Interviewer: The target is nitrogen regulatory protein P-II from Spiroplasma: MLVKEKSNLLVVYLESGEDIEQQIQNIVREYKLIDAKITGYGYLQRMEYGVLAQVDPFFLSKILKEGLVTVTNINGLVDNRESSIMINAVDDKFERHQGRLISGIVVNSFNIILEIYKTE

The starting minibinder is: GEEEKREALVEEAMFEIRLYEYFVDDREAQKIFIKYAKILVENADKKIKKRYKEAIKRFHYAFTYFVKKNPEDKELKRLKKELDKIVKEIEAQ

A model of the two together, with the target as the first chain:
């Protein structure tokens, strides 16, 4: 993982084998982030995510995609030191993979921008 | 020091809990719930309860349904009672 600081932005470059959620947690800890916006795109070889299954009680169903996916975007927040990420992806059979990210193992590259909000 | 180790344990627990908090029917999530409920109950001090107030309340919601699905598990009931105390303390603030 390579991190470049540019004003209130962290530009993050993930490499093959790194996990999106784990590396964001490492950044939150190292840079002592409290609140931030998360955006990004890239490529994964494994993706574990959830989709809304019911609302009373509020549960998601877990889905595992083993294989190559193109992630057109992630969108999320660091909210009081906790990351939460929604992911939009398509696989090599053009099937959609969308939902709340649990784990995403990078293949080749994945680029993330963290926009840090000032705390007062 | 011991305080830094305790904080690191709780931070890992809150991270893992956050990843799995809405997956109550998932076997991997259930193992995470048990493991990290124990860590949270044993290590949550006033600072941690304040910092992670909303996350702890979300976990309590999920854990409540997990216990309901396993009504004969006495250890889950014990952990639930301890989490109830923590949430009650948090809500009294």
């Amino acid at each position: 993982m390579l991190v470049k600081e540019k004003s209130n932005l962290l530009v993050v470059y993930l490499e093959s084998g790194e996990d999106i959620e784990q590396q964001i947690q490492n950044i939150v800890r190292e840079y002592k982030l409290i609140d931030a916006k998360i955006t990004g795109y890239g490529y994964l070889q494994r993706m574990e995510y959830g989709v809304l299954a019911q609302v009373d009680p509020f549960f998601l169903s877990k889905i595992l995609k083993e294989g190559l996916v193109t992630v057109t975007n992630i969108n999320g927040l660091v909210d009081n030191r906790e990351s939460s990420i929604m992911i939009n992806a398509v696989d090599d059979k053009f099937e959609r993979h969308q939902g709340r990210l649990i784990s995403g193992i990078v293949v080749n590259s994945f680029n993330i921008i963290l926009e840090i909000y000032k705390t007062e | 020091g011991e305080e830094e180790k305790r904080e690191a344990l709780v931070e890992e627990a809150m991270f893992e809990i956050r990843l799995y908090e809405y997956f109550v029917d998932d076997r991997e999530a259930q193992k995470i719930f048990i493991k990290y409920a124990k860590i949270l109950v044993e290590n949550a001090d006033k600072k941690i309860k304040k910092r992670y107030k909303e996350a702890i309340k979300r976990f309590h919601y999920a854990f409540t349904y997990f216990v309901k699905k396993n009504p004969e598990d006495k250890e889950l009931k014990r952990l639930k009672k301890e989490l109830d105390k923590i949430v009650k303390e948090i809500e009294a603030q």

Designer: Every structure and binding effect here is computed, not measured.

Interviewer: Does E to V at binder position 28 do anything to binding?

Designer: Yes, it is predicted to weaken it. E28, in helix 2, forms a salt bridge with target K62, despite nearby target E48. With valine, the binder cannot be placed confidently, suggesting that the charge pair matters.

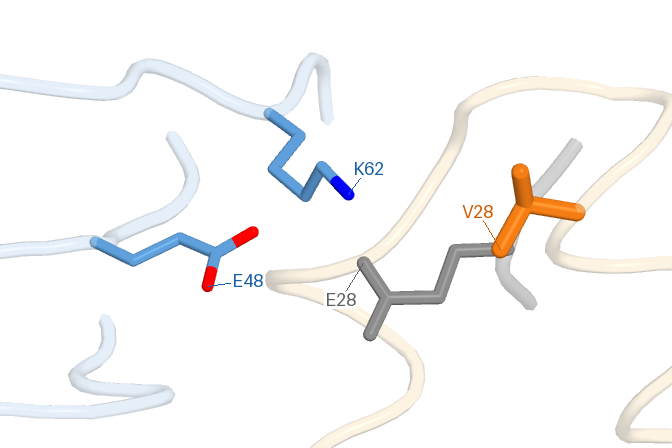
Position 28, E to V, overlaid on the earlier pose near target E48 and K62, with old side chains gray, new ones orange and target residues blue. In every panel, a dashed line is a polar contact in that particular model; a bond that most other predictions lack is treated as absent in the text.

Interviewer: Do Y to R at position 22 and D to K at 25 favour binding or disfavour it?

Designer: Disfavour it, computationally, leaving no reliable pose. In the binder's loop, Y22 lies against target F58, L60 and R100, while D25 grazes target F59. Added positive charge may suit this patch poorly.

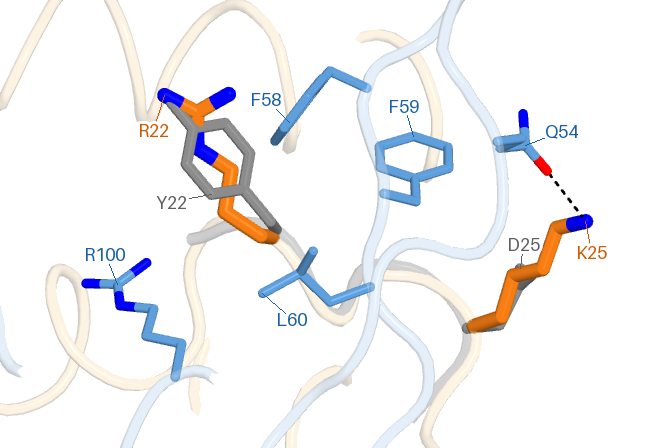
Y to R at 22 and D to K at 25, near target F58, F59, L60 and R100.

Interviewer: Could A to L at position 55 weaken the interaction?

Designer: Unlikely; it should strengthen it greatly, and becomes the baseline. Alanine in helix 3 grazes target E82, and leucine makes no lasting contact, so the benefit seems indirect. Binder D25 gains contacts with target F59 and S61, although binder R58 loses its salt bridge to E82.

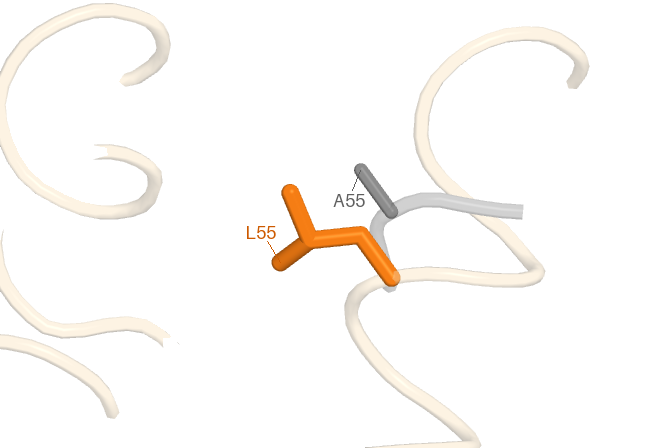
Position 55, A to L, with the old binder overlaid on the new pose and no target residue nearby.

Interviewer: Does Y to N at position 65 affect binding?

Designer: Yes, the prediction is weaker. Y65, in helix 3, hydrogen-bonds to target Q54 and covers P57 and F59. Asparagine reaches only P57, so it is probably too small.

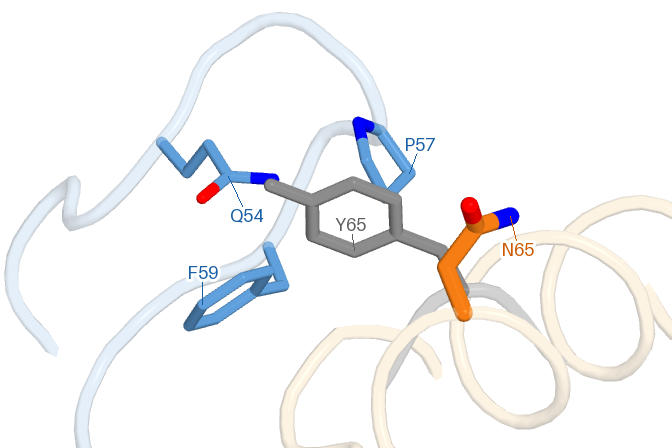
Position 65, Y to N, beside target Q54, P57 and F59.

Interviewer: Do R to F at position 18 and E to L at 28 help or hurt?

Designer: They are expected to hurt. R18, in helix 1, pairs with target E82 and hydrogen-bonds to the backbone of target S83; phenylalanine merely rests against E82. Leucine loses the salt bridge to target K62. Either loss could be responsible.

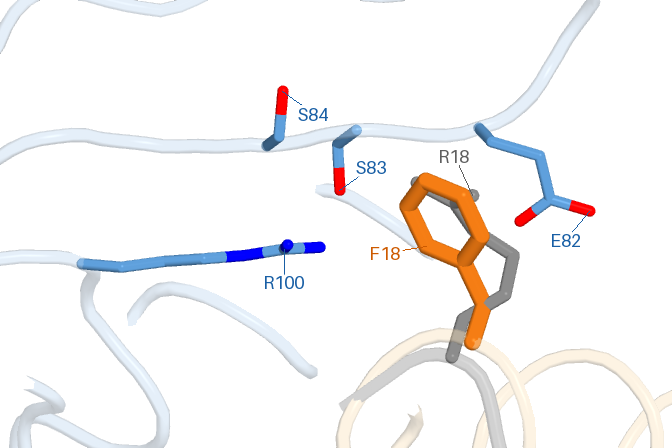
Position 18, R to F, near target E82, S83 and R100.

Interviewer: Could E to H at position 11 weaken binding?

Designer: Unlikely; it should stay similar, so the baseline stands. This helix 1 residue trades a salt bridge with target R29 for a hydrogen bond and packing, apparently a fair exchange.

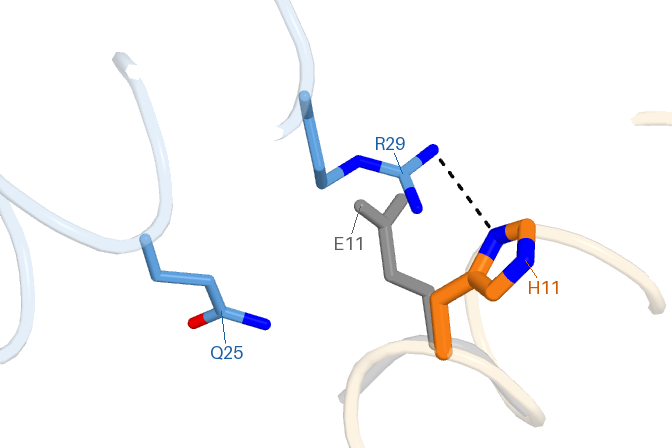
Position 11, E to H, near target Q25 and R29.

Interviewer: Do F to L at position 23 and A to V at 62 change anything?

Designer: Yes, modelled binding weakens. In the loop, leucine keeps target L60, K62 and I102 but loses G50 and S61. Valine, in helix 3, reaches target F59 as well as P57, while binder Y61 loses P57 and Y65 loses F59. It may crowd its neighbours.

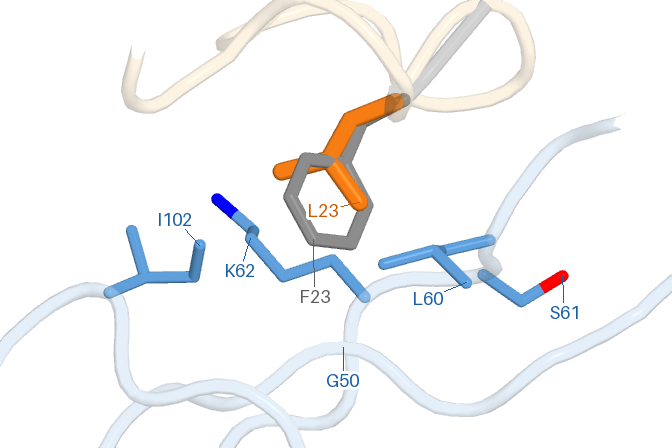
Position 23, F to L, among target G50, L60, S61, K62 and I102.

Interviewer: Do F to M at position 15 and D to Y at 25 favour binding or disfavour it?

Designer: Strongly disfavour it, by prediction. Methionine in helix 1 keeps phenylalanine's contacts with target E21, Q22 and Q25. But tyrosine loses the hydrogen bond to target S61, and binder Y65 leaves Q54 and F59, perhaps displaced by the added bulk.

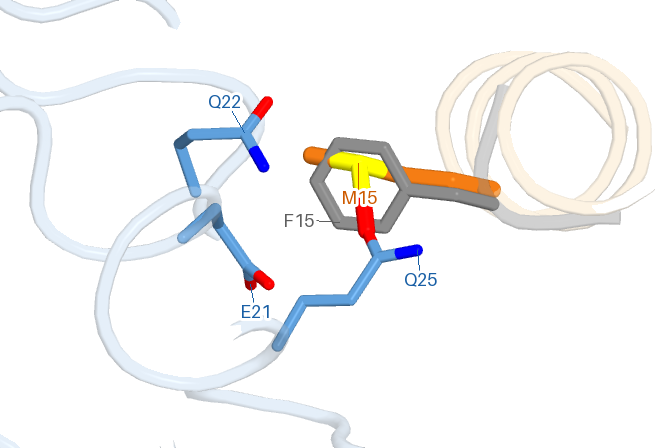
Position 15, F to M, beside target E21, Q22 and Q25.

Interviewer: Could D to L at position 25 and Y to F at 65 weaken the interaction?

Designer: Yes, the prediction says they do. Leucine still touches target F59 but cannot hydrogen-bond to S61. Phenylalanine lacks the hydroxyl for target Q54 and retains only P57. The two effects cannot be separated.

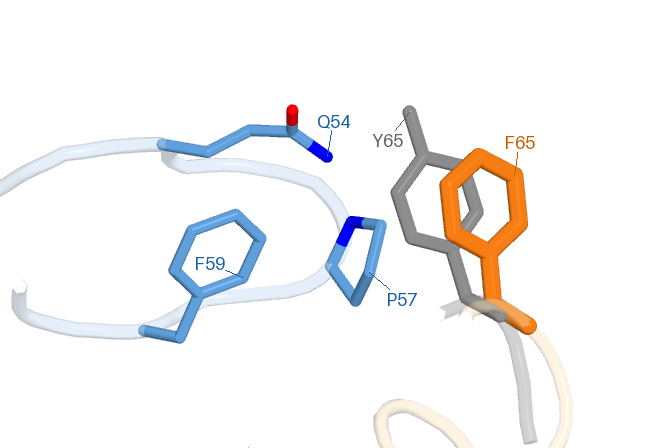
Position 65, Y to F, near target Q54, P57 and F59.

Interviewer: Do L to R at position 19 and L to R at 55 do anything to binding?

Designer: Yes, they should strengthen it, and both enter the baseline. L19, in helix 1, rests on target E21 and I102. Arginine keeps I102, hydrogen-bonds to its backbone and pairs with target D19. R55 adds a salt bridge to target E82. Matching these acids plausibly outweighs hydrogen bonds lost elsewhere.

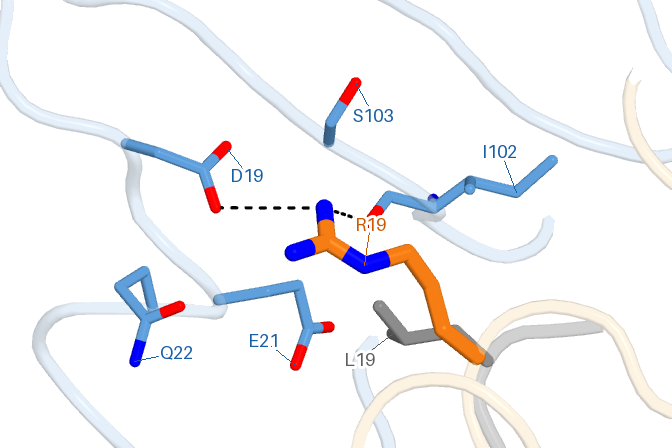
Position 19, L to R, near target D19, E21 and I102.

Interviewer: Do F to M at position 15 and Y to R at 20 help or hurt?

Designer: They hurt the prediction badly. Methionine now retains only target Q25. Y20, in helix 1, hydrogen-bonds to target E48 and lies against I102; arginine only brushes I102. A nearby acid evidently does not guarantee arginine a partner.

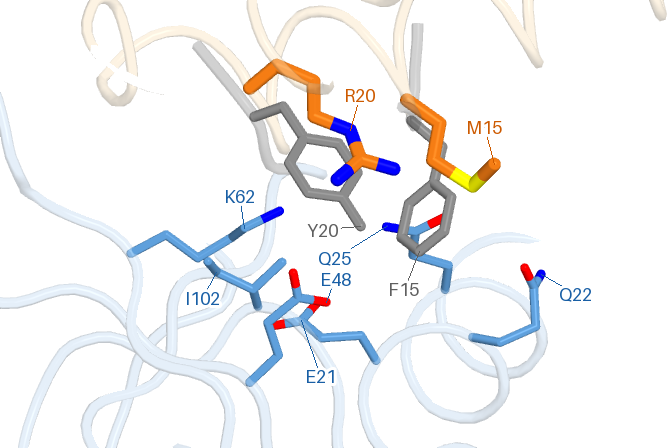
F to M at 15 and Y to R at 20, near target E21, Q22, Q25, E48 and I102.

Interviewer: Could F to T at position 15 and Y to V at 61 weaken binding?

Designer: Yes, that is the computed result. Threonine only skims target Q25 and R29, and valine in helix 3 loses tyrosine's contact with target P57. Binder R19 also loses its salt bridge. Both replacements may be too short.

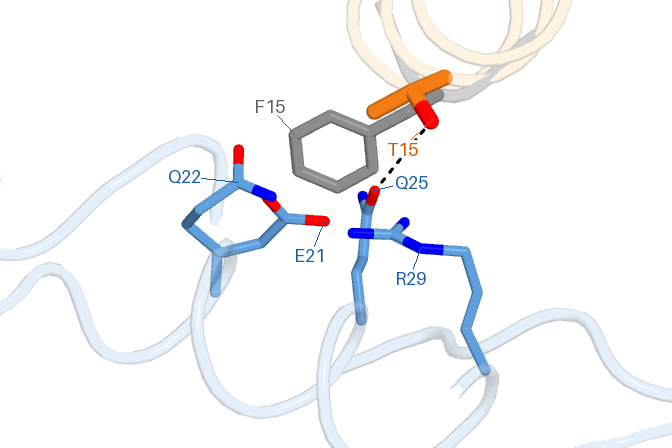
Position 15, F to T, near target E21, Q22, Q25 and R29.

Interviewer: Do Y to L at position 22 and Y to R at 52 affect binding?

Designer: Not really; they are predicted to be neutral and are not kept. Leucine preserves the packing on target F58, L60 and R100 and the backbone hydrogen bond with L60, so a ring seems optional. Y52, in helix 3, only grazes target E82, and arginine finds no partner.

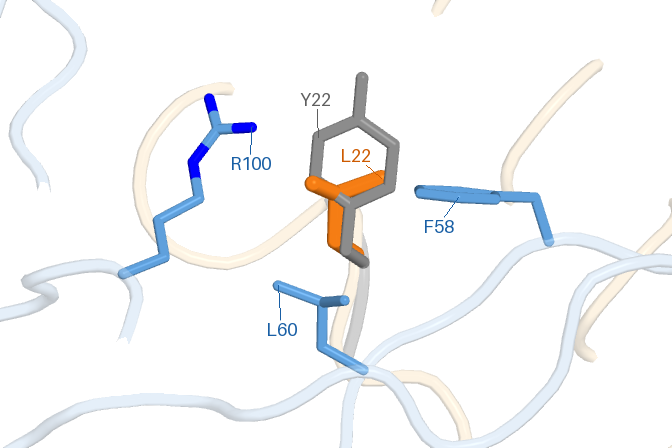
Position 22, Y to L, against target F58, L60 and R100.

Interviewer: Does D to Y at position 26 favour binding or disfavour it?

Designer: Strongly disfavours it, in the model. This loop aspartate forms a salt bridge with target K62. Tyrosine offers a hydrogen bond instead, and binder E28 loses its own bridge too. That lysine appears to need negative charge.

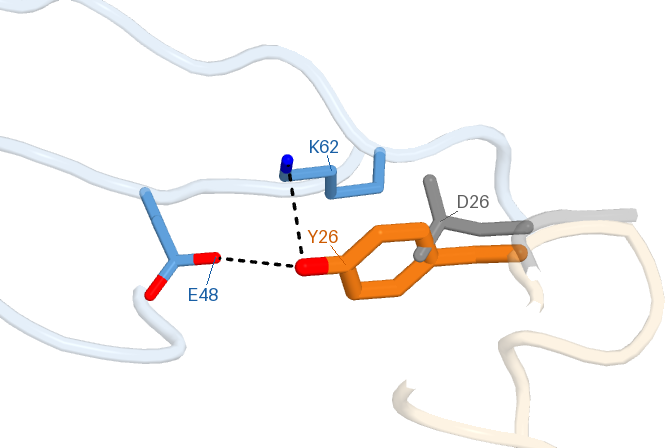
Position 26, D to Y, beside target E48 and K62.

Interviewer: Could Y to T at position 20 and Y to F at 22 weaken the interaction?

Designer: Yes, they are expected to. Phenylalanine keeps tyrosine's contacts, but threonine loses target E48 and I102, and binder R19 loses target D19 and I102. That points to position 20, without isolating it.

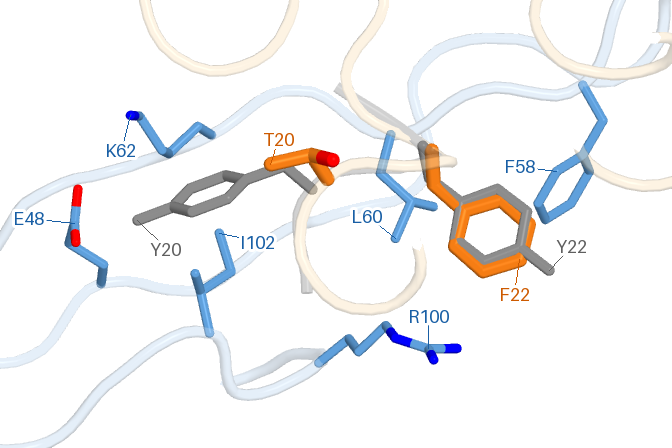
Y to T at 20 and Y to F at 22, near target E48, F58, L60 and I102.

Interviewer: Do F to V at position 23 and Y to W at 65 do anything to binding?

Designer: Yes, predicted binding strengthens, making this candidate the baseline. Valine only brushes target L60, K62 and I102. Tryptophan covers target Q54, P57 and F59 without tyrosine's hydrogen bond. Its broader ring may help, but the contacts don't explain the gain.

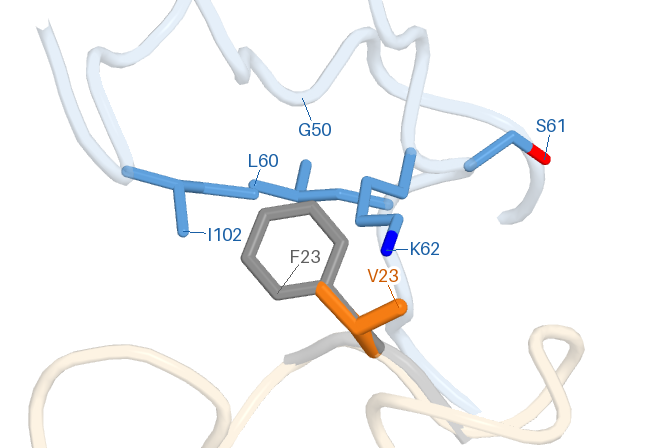
Position 23, F to V, near target L60, K62 and I102.

Interviewer: Do R to W at position 19 and R to Y at 51 help or hurt?

Designer: They should hurt greatly. Tryptophan rests on target E21 and I102, losing the salt bridge to target D19 and the backbone hydrogen bond. In helix 3, tyrosine replaces R51's salt bridge to target E82 with a hydrogen bond. Losing positive charge is the likely cost.

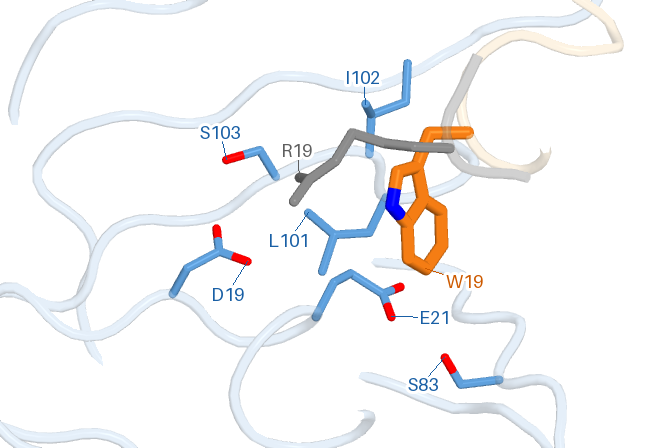
Position 19, R to W, near target D19, E21 and I102.

Interviewer: Which design is best overall?

Designer: The one with R19, V23, R55 and W65, predicted to bind far better than the start: GEEEKREALVEEAMFEIRRYEYVVDDREAQKIFIKYAKILVENADKKIKKRYKERIKRFHYAFTWFVKKNPEDKELKRLKKELDKIVKEIEAQ

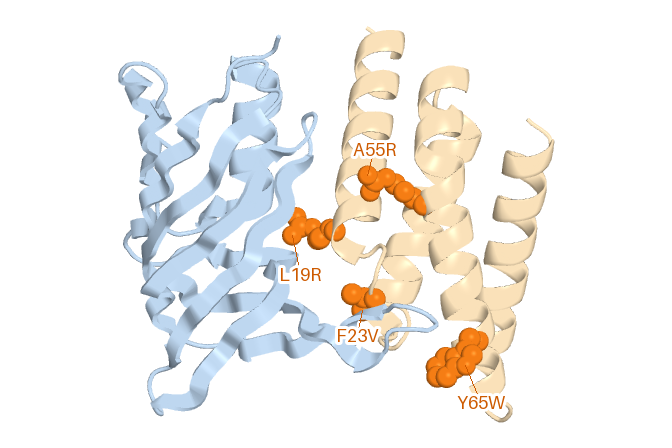
The final complex, with the target pale blue, the binder pale orange and changed side chains as orange spheres.

Interviewer: What does this target want from a binder?

Designer: The predictions favour matched charges: acids at binder positions 26 and 28 for target K62, arginine at 19 for target D19, and arginines at 51 and 55 for target E82. Binder D25 supplies a hydrogen bond to target S61.

They also favour aromatics: binder F15 against target E21, Q22 and Q25, Y20 at target E48 and I102, and tryptophan or tyrosine at 65 over target Q54, P57 and F59. Position 22 accepts tyrosine or leucine, and 23 can be small, at least alongside W65.

Avoid stripping the acids around target K62, shrinking the aromatics at 15, 20 and 65, or making the loop positive at 22 and 25. Many of these preferences come from paired mutations, so individual contributions remain uncertain.